Interviewer: The target is an excisionase family DNA binding protein from Kineococcus xinjiangensis: MVGMTRHLDALFDCYGPHLTINDLMAILGVSRATAYKLVQHGEVPAYRVGSSWLILRDEVREHLAAGSNQTGGQPALGEGDSDPA

The starting nanobody is: QVQLQESGGGLVQAGGSLRLSCAASGTIFGINHMGWYRQAPGKEREFVATISYRGSTPYADSVKGRFTISRDNAKNTVYLQMNSLKPEDTAVYYCAVLEIYRGGGFVVYEYWGQGTQVTVSS

Predicted starting complex, target first:
């Protein structure tokens, strides 16, 4: 452990314990439609509560951290489809 | 692949101002969030300010109202305007960039600069 704060941590610490769809749009740089698709398809961790989604800040942070060069995971550069946002 | 170079540090009297710059060179792919951190002697590195891809600008409580972060996306450069400086602001200031990519999953890269010294005399 290098003993320094991840920039990822600081980014997420600025949000409350629950994220809105707008928060996901800002963090991930995606459109509203794409943010909803990410949670609906399980690409971003979330819980269905009635007709809405419960999105836990810390679960999303650790989901992203799993693909980070700062956590011991091996990030892979993907060539995905263009982001509609 | 991305290299960060801070500039604008130096010695300044209490109450004075400095403007830090951090230029990112190399190829930046995807969504990025830029930020400033600082490390005083004998202390852990701490968060100062971040500016998100969409322009949100959170600050540490200790600098709110005195520091302003901004970015020029055309130049891949982030700035920290520091006003009303106090001796407690003395530290090495580091620039950081977080990149997020989408593909078969999320890929996240963090890059850090080498730091620039800010010294505030009483």
């Amino acid at each position: 452990m290098v003993g320094m704060t991840r920039h990822l941590d600081a980014l997420f610490d600025c949000y409350g314990p629950h994220l809105t769809i707008n928060d996901l749009m800002a963090i991930l740089g995606v459109s509203r439609a794409t943010a909803y698709k990410l949670v609906q398809h399980g690409e971003v961790p979330a819980y269905r509560v009635g007709s809405s989604w419960l999105i836990l800040r810390d679960e999303v942070r650790e989901h992203l951290a799993a693909g980070s060069n700062q956590t011991g995971g091996q990030p892979a550069l993907g060539e995905g489809d263009s982001d509609p946002a | 692949q991305v290299q960060l170079q801070e500039s604008g540090g130096g010695l300044v009297q209490a109450g004075g101002s400095l403007r830090l710059s951090c230029a990112a060179s190399g190829t930046i792919f995807g969504i990025n969030h830029m930020g400033w951190y600082r490390q005083a002697p004998g202390k852990e590195r701490e968060f100062v300010a971040t500016i998100s891809y969409r322009g949100s600008t959170p600050y540490a409580d200790s600098v709110k109202g005195r520091f302003t972060i901004s970015r020029d996306n055309a130049k891949n450069t982030v700035y920290l305007q520091m006003n009303s400086l106090k001796p407690e602001d003395t530290a090495v200031y580091y620039c950081a960039v977080l990149e997020i990519y989408r593909g078969g999953g999320f890929v996240v890269y963090e890059y850090w600069g080498q730091g620039t010294q800010v010294t505030v005399s009483s």

How does it sit, numbering each chain sequentially?

Designer: Structures and outcomes here are computed predictions, not laboratory measurements. Binder F106 nestles among target L28, L38, V44, H63 and L64. Binder Y37, L98 and E110 surround target H7, while binder H33 and R54 hydrogen-bond to the target backbone around residues 25 to 30.

Interviewer: Tell me what P58F/L98F/E110R does to affinity.

Designer: It sharply lowers predicted affinity, leaving no reliable pose. Binder E110 hydrogen-bonds to the backbone of target H7 and L8, which arginine probably cannot mimic, though any of the changes could contribute.

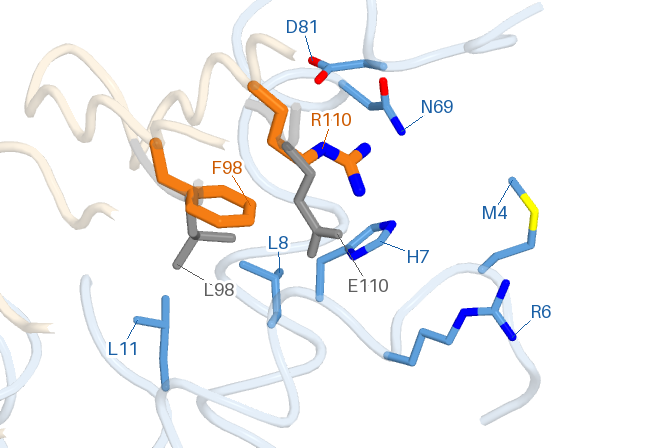
E110R and L98F near target H7 and L8, with old side chains gray, new ones orange and target residues blue. Throughout, dashed lines are the polar contacts of just the one model drawn; some don't hold up in repeat predictions, and the text doesn't count them.

Interviewer: Assess whether P58I/E99R/Y101R/V108T damages binding.

Designer: It does; modelled binding suffers, and the placement is uncertain. Threonine may be too polar where binder V108 meets target L64, but that change isn't isolated.

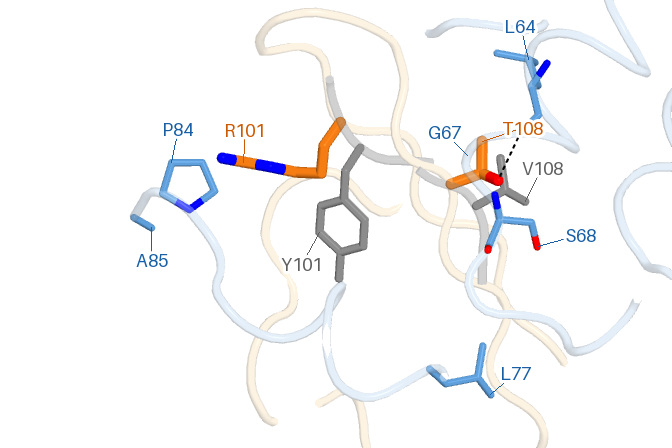
V108T and Y101R, with target L64, G67 and S68.

Interviewer: Is H33K/R54E/F106H/E110L a help, a hindrance, or neither?

Designer: A major predicted hindrance, with no convincing pose. It replaces three binder residues that hydrogen-bond to the target backbone and makes hydrophobic F106 more polar, so several losses may add up.

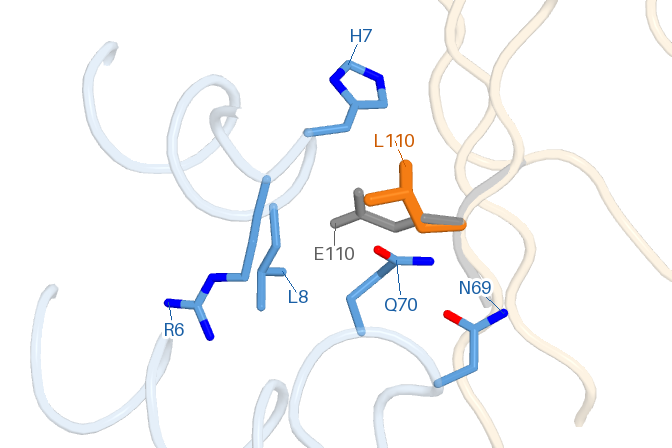
E110L laid onto the parent's pose, near target R6, H7 and L8.

Interviewer: Is binding preserved, improved, or reduced following R54T/L98I/F106Y?

Designer: Greatly reduced, in the prediction, and no dependable arrangement emerges. Tyrosine's hydroxyl may suit the greasy surroundings of binder F106 poorly, though the other changes also alter interface residues.

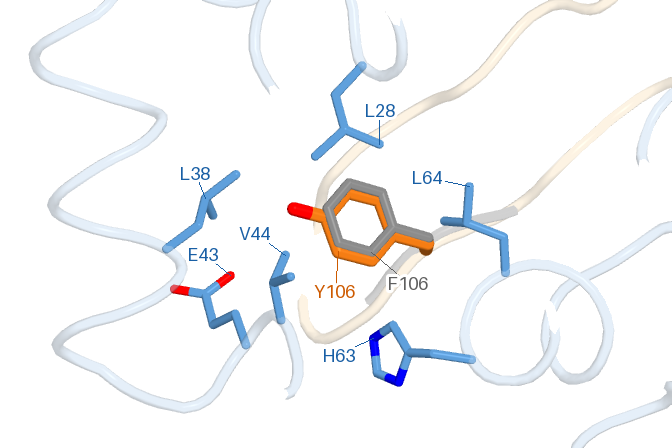
F106Y among target L28, L38, V44, H63 and L64.

Interviewer: What does F29Y/P58R/G103R/Y109N do to affinity?

Designer: It raises predicted affinity, and this becomes the parent. The binder shifts, and its R103 grazes target P75 and L77. Binder positions 58 and 109 still meet target C14 and N69, so the contacts don't clearly explain the gain.

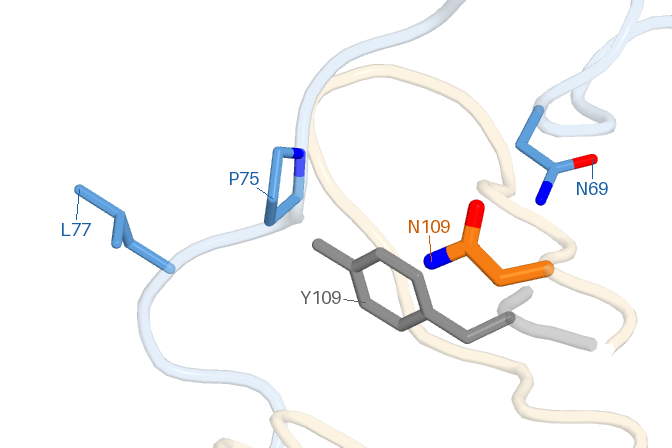
Y109N with target N69, P75 and L77.

Interviewer: Does H33T/T50N/Y53L/R103K damage binding?

Designer: It does; computed binding suffers. Unlike histidine, binder T33 neither touches nor hydrogen-bonds to target I27, perhaps because it is shorter. Binder N32 picks up a bond to that backbone and N50 meets target A10, apparently without compensating.

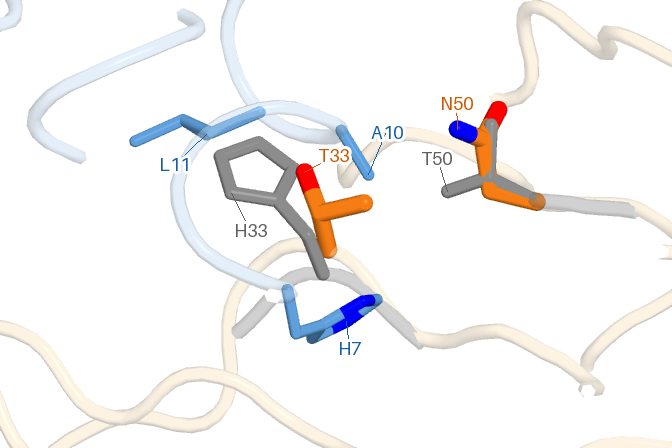
H33T and T50N near target H7, A10 and L11, with the old binder laid onto the new pose.

Interviewer: Your verdict on N32T/M34S/S56T?

Designer: A predicted help, and all three carry forward. The pose moves, but the contacts offer little explanation: binder positions 32 and 56 have no stable partner, 34 still skims target H7, and binder L98 loses that histidine.

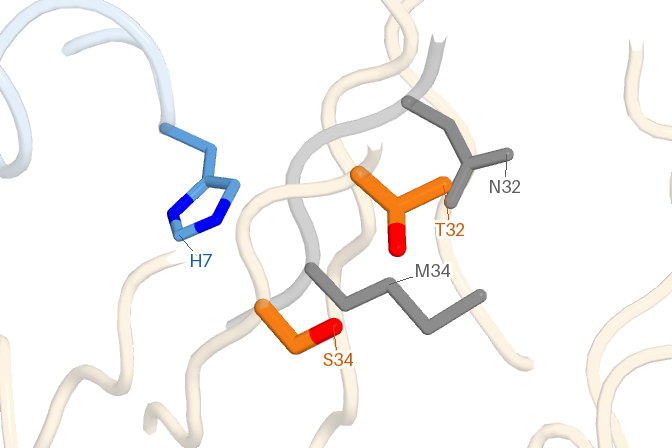
M34S and N32T with target H7.

Interviewer: How does binding fare following G30S/S34M/R58L/R103A?

Designer: It is predicted to fall. Binder L58 rests against target C14 and Y15 but lacks arginine's hydrogen bond to the backbone of target A10. Binder I31 also leaves target L28 and G29 as the pose shifts. Either loss could matter.

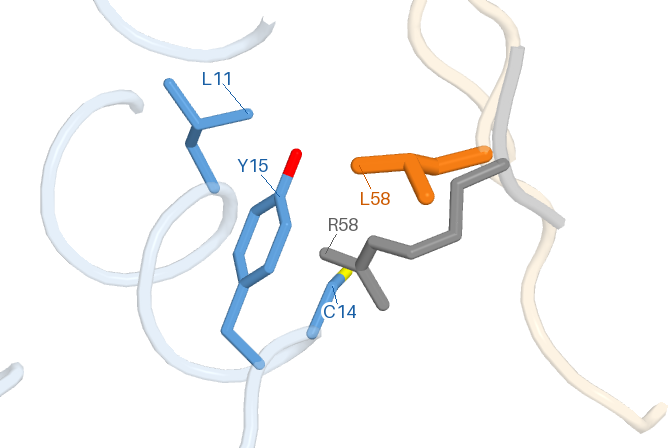
R58L near target L11, C14 and Y15, with the old binder laid onto the new pose.

Interviewer: Tell me what G35M/E99Q does to affinity.

Designer: It lowers expected affinity steeply. Binder M35 presses against target H7, but the binder moves, its I31 losing target L28 and G29 and its H33 losing a backbone hydrogen bond to target H7. The added bulk may fit poorly in this setting.

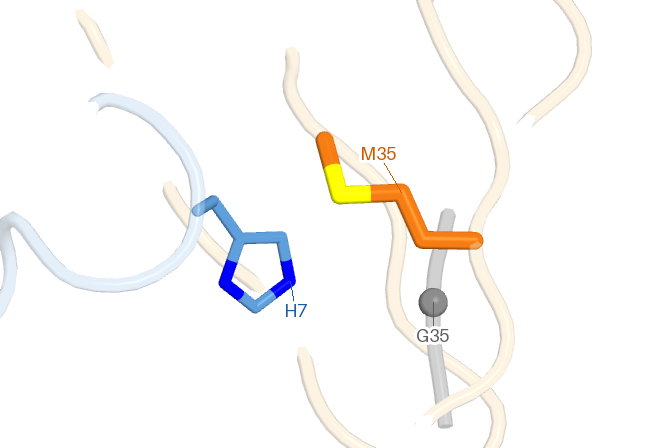
G35M beside target H7.

Interviewer: Assess whether S34M/G35M damages binding.

Designer: It doesn't; predicted binding improves, giving a new parent. Binder M35 now reaches target H7, A10 and L11, plausibly filling space glycine leaves empty, and binder R58 gains a salt bridge to target D13. Given the previous round, methionine's value at 35 seems to depend on the accompanying changes.

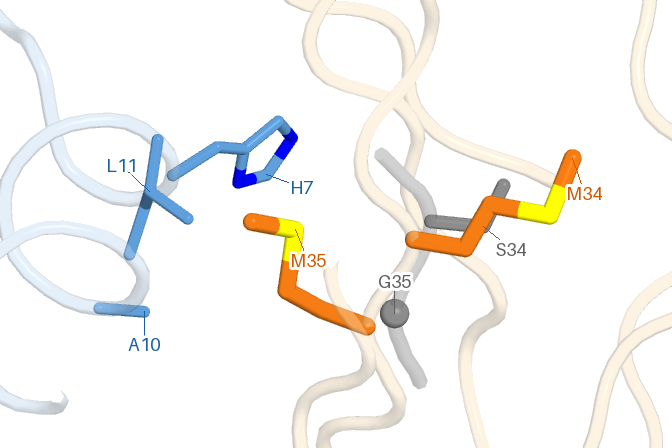
G35M and S34M with target H7, A10 and L11.

Interviewer: Is Y53H/R54Y/Y101W/G104A a help, a hindrance, or neither?

Designer: A large hindrance, as modelled. The pose shifts, and binder position 54 keeps target A26 but loses M25, while binder 104 stops brushing target E43. Such small losses hardly explain the drop.

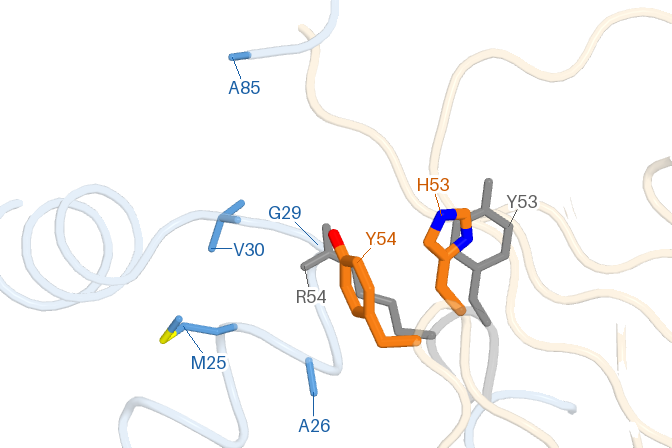
R54Y and Y53H near target M25, A26 and G29.

Interviewer: Is binding preserved, improved, or reduced following I28T/R58H?

Designer: Much reduced, by prediction. Binder H58 hydrogen-bonds to target Y15, but gives up arginine's salt bridge to target D13 and its bond to the A10 backbone. Binder I31 also slips off target L28 and G29. Here the trade appears unfavorable.

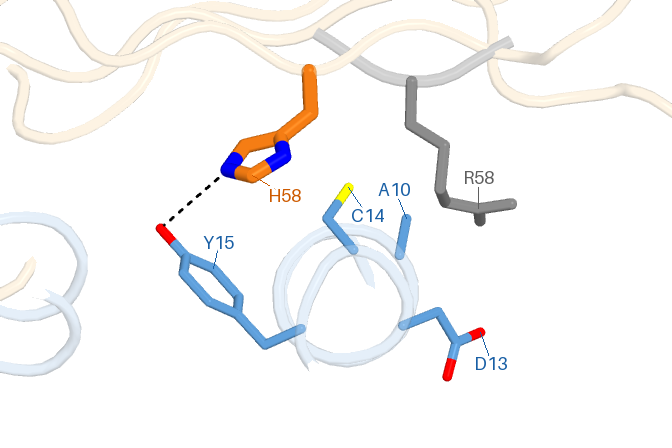
R58H with target A10, D13, C14 and Y15.

Interviewer: What does R54G/R58H/E99Q do to affinity?

Designer: It leaves computed affinity about unchanged, so the parent stays. Binder H58 makes the same trade, so histidine alone is unlikely to explain the previous fall. Binder G54 loses target M25 and A26, while binder T56 takes up A26, perhaps compensating.

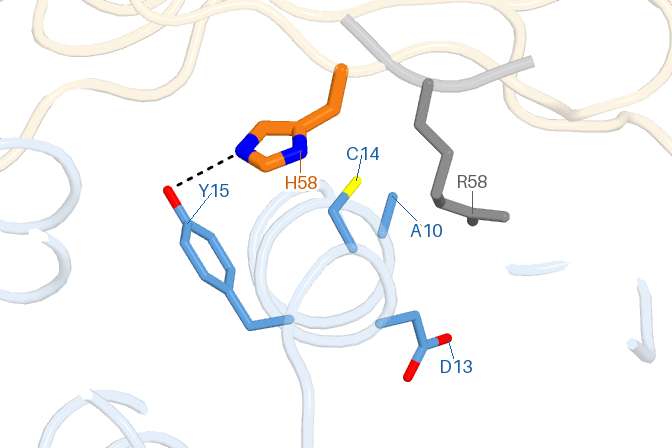
R58H beside target A10, D13, C14 and Y15.

Interviewer: Does T50N/Y101T/R102Y/F106Y damage binding?

Designer: It does; predicted binding suffers badly, without a trustworthy pose. Replacing binder R102 removes the charge that pairs with target E43, and F106Y again brings a hydroxyl to a hydrophobic site. Both are plausible causes.

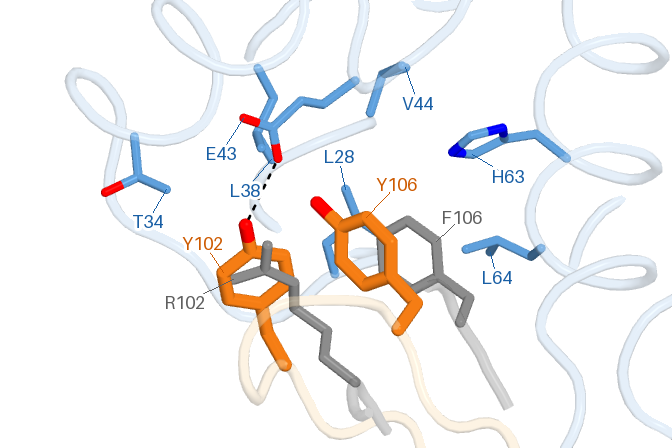
F106Y and R102Y near target L28, L38, E43 and L64.

Interviewer: Your verdict on I31L/M35G/Y101L?

Designer: A severe hindrance to expected binding. Binder L31 keeps target L28 and G29, but G35 has only a backbone hydrogen bond to target H7, losing methionine's fit against H7, A10 and L11. An emptied space is the likeliest reason, though it isn't isolated.

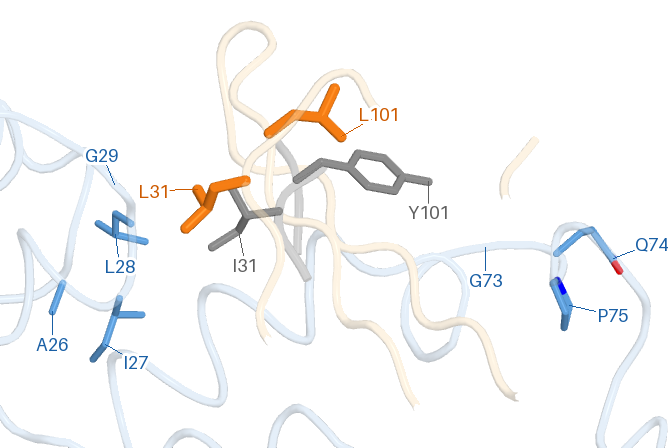
I31L and Y101L with target L28, G29 and P75.

Interviewer: Is binding preserved, improved, or reduced following I28T/R58H/E99Q/N109D?

Designer: Improved, in the prediction, and this becomes the parent. Binder H58 again lies against target C14 and Y15, hydrogen-bonding to the latter. Since I28T/R58H fares far worse on the same parent, adding E99Q/N109D makes the difference. Neither residue holds a stable target contact, so the effect may be indirect, perhaps through the shape of CDR3.

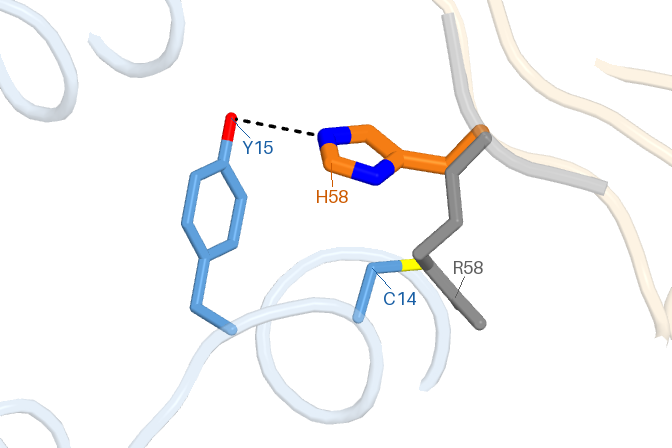
R58H near target C14 and Y15, with the old binder laid onto the new pose.

Interviewer: Which design is best overall?

Designer: This last one: QVQLQESGGGLVQAGGSLRLSCAASGTTYGITHMMWYRQAPGKEREFVATISYRGTTHYADSVKGRFTISRDNAKNTVYLQMNSLKPEDTAVYYCAVLQIYRRGGFVVDEYWGQGTQVTVSS

It carries I28T/F29Y/N32T/G35M/S56T/P58H/E99Q/G103R/Y109D and is predicted to bind far better than the start, with a confidently modelled interface.

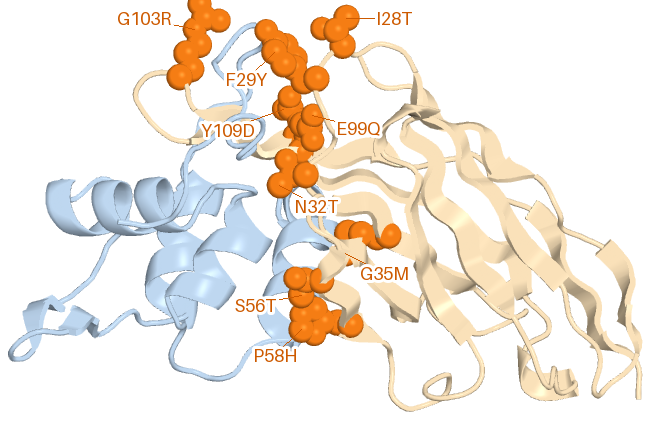
The final complex, with the target pale blue, the binder pale orange and side chains that differ from the start as orange spheres.

Interviewer: What does this target want from a binder?

Designer: The predictions favor a nonpolar aromatic ring at binder 106, against target L28, L38, V44, H63 and L64, with a positive R102 pairing with target E43. Around target H7, they favor hydrophobic binder L98 and M35, the latter alongside M34, plus a hydrogen bond from Y37. An acidic binder E110 suits the backbone of target T5 to L8. Binder H33 supplies both reach and a hydrogen bond to target I27. At binder 58, a hydrogen-bonding arginine or histidine can serve, depending on the rest of the sequence.

They argue against adding polarity at binder 106, removing the acid at 110, shortening 33 or returning 35 to glycine. Each of those warnings is an inference from changes made in groups, and even residues without target contacts can alter how a combination fares.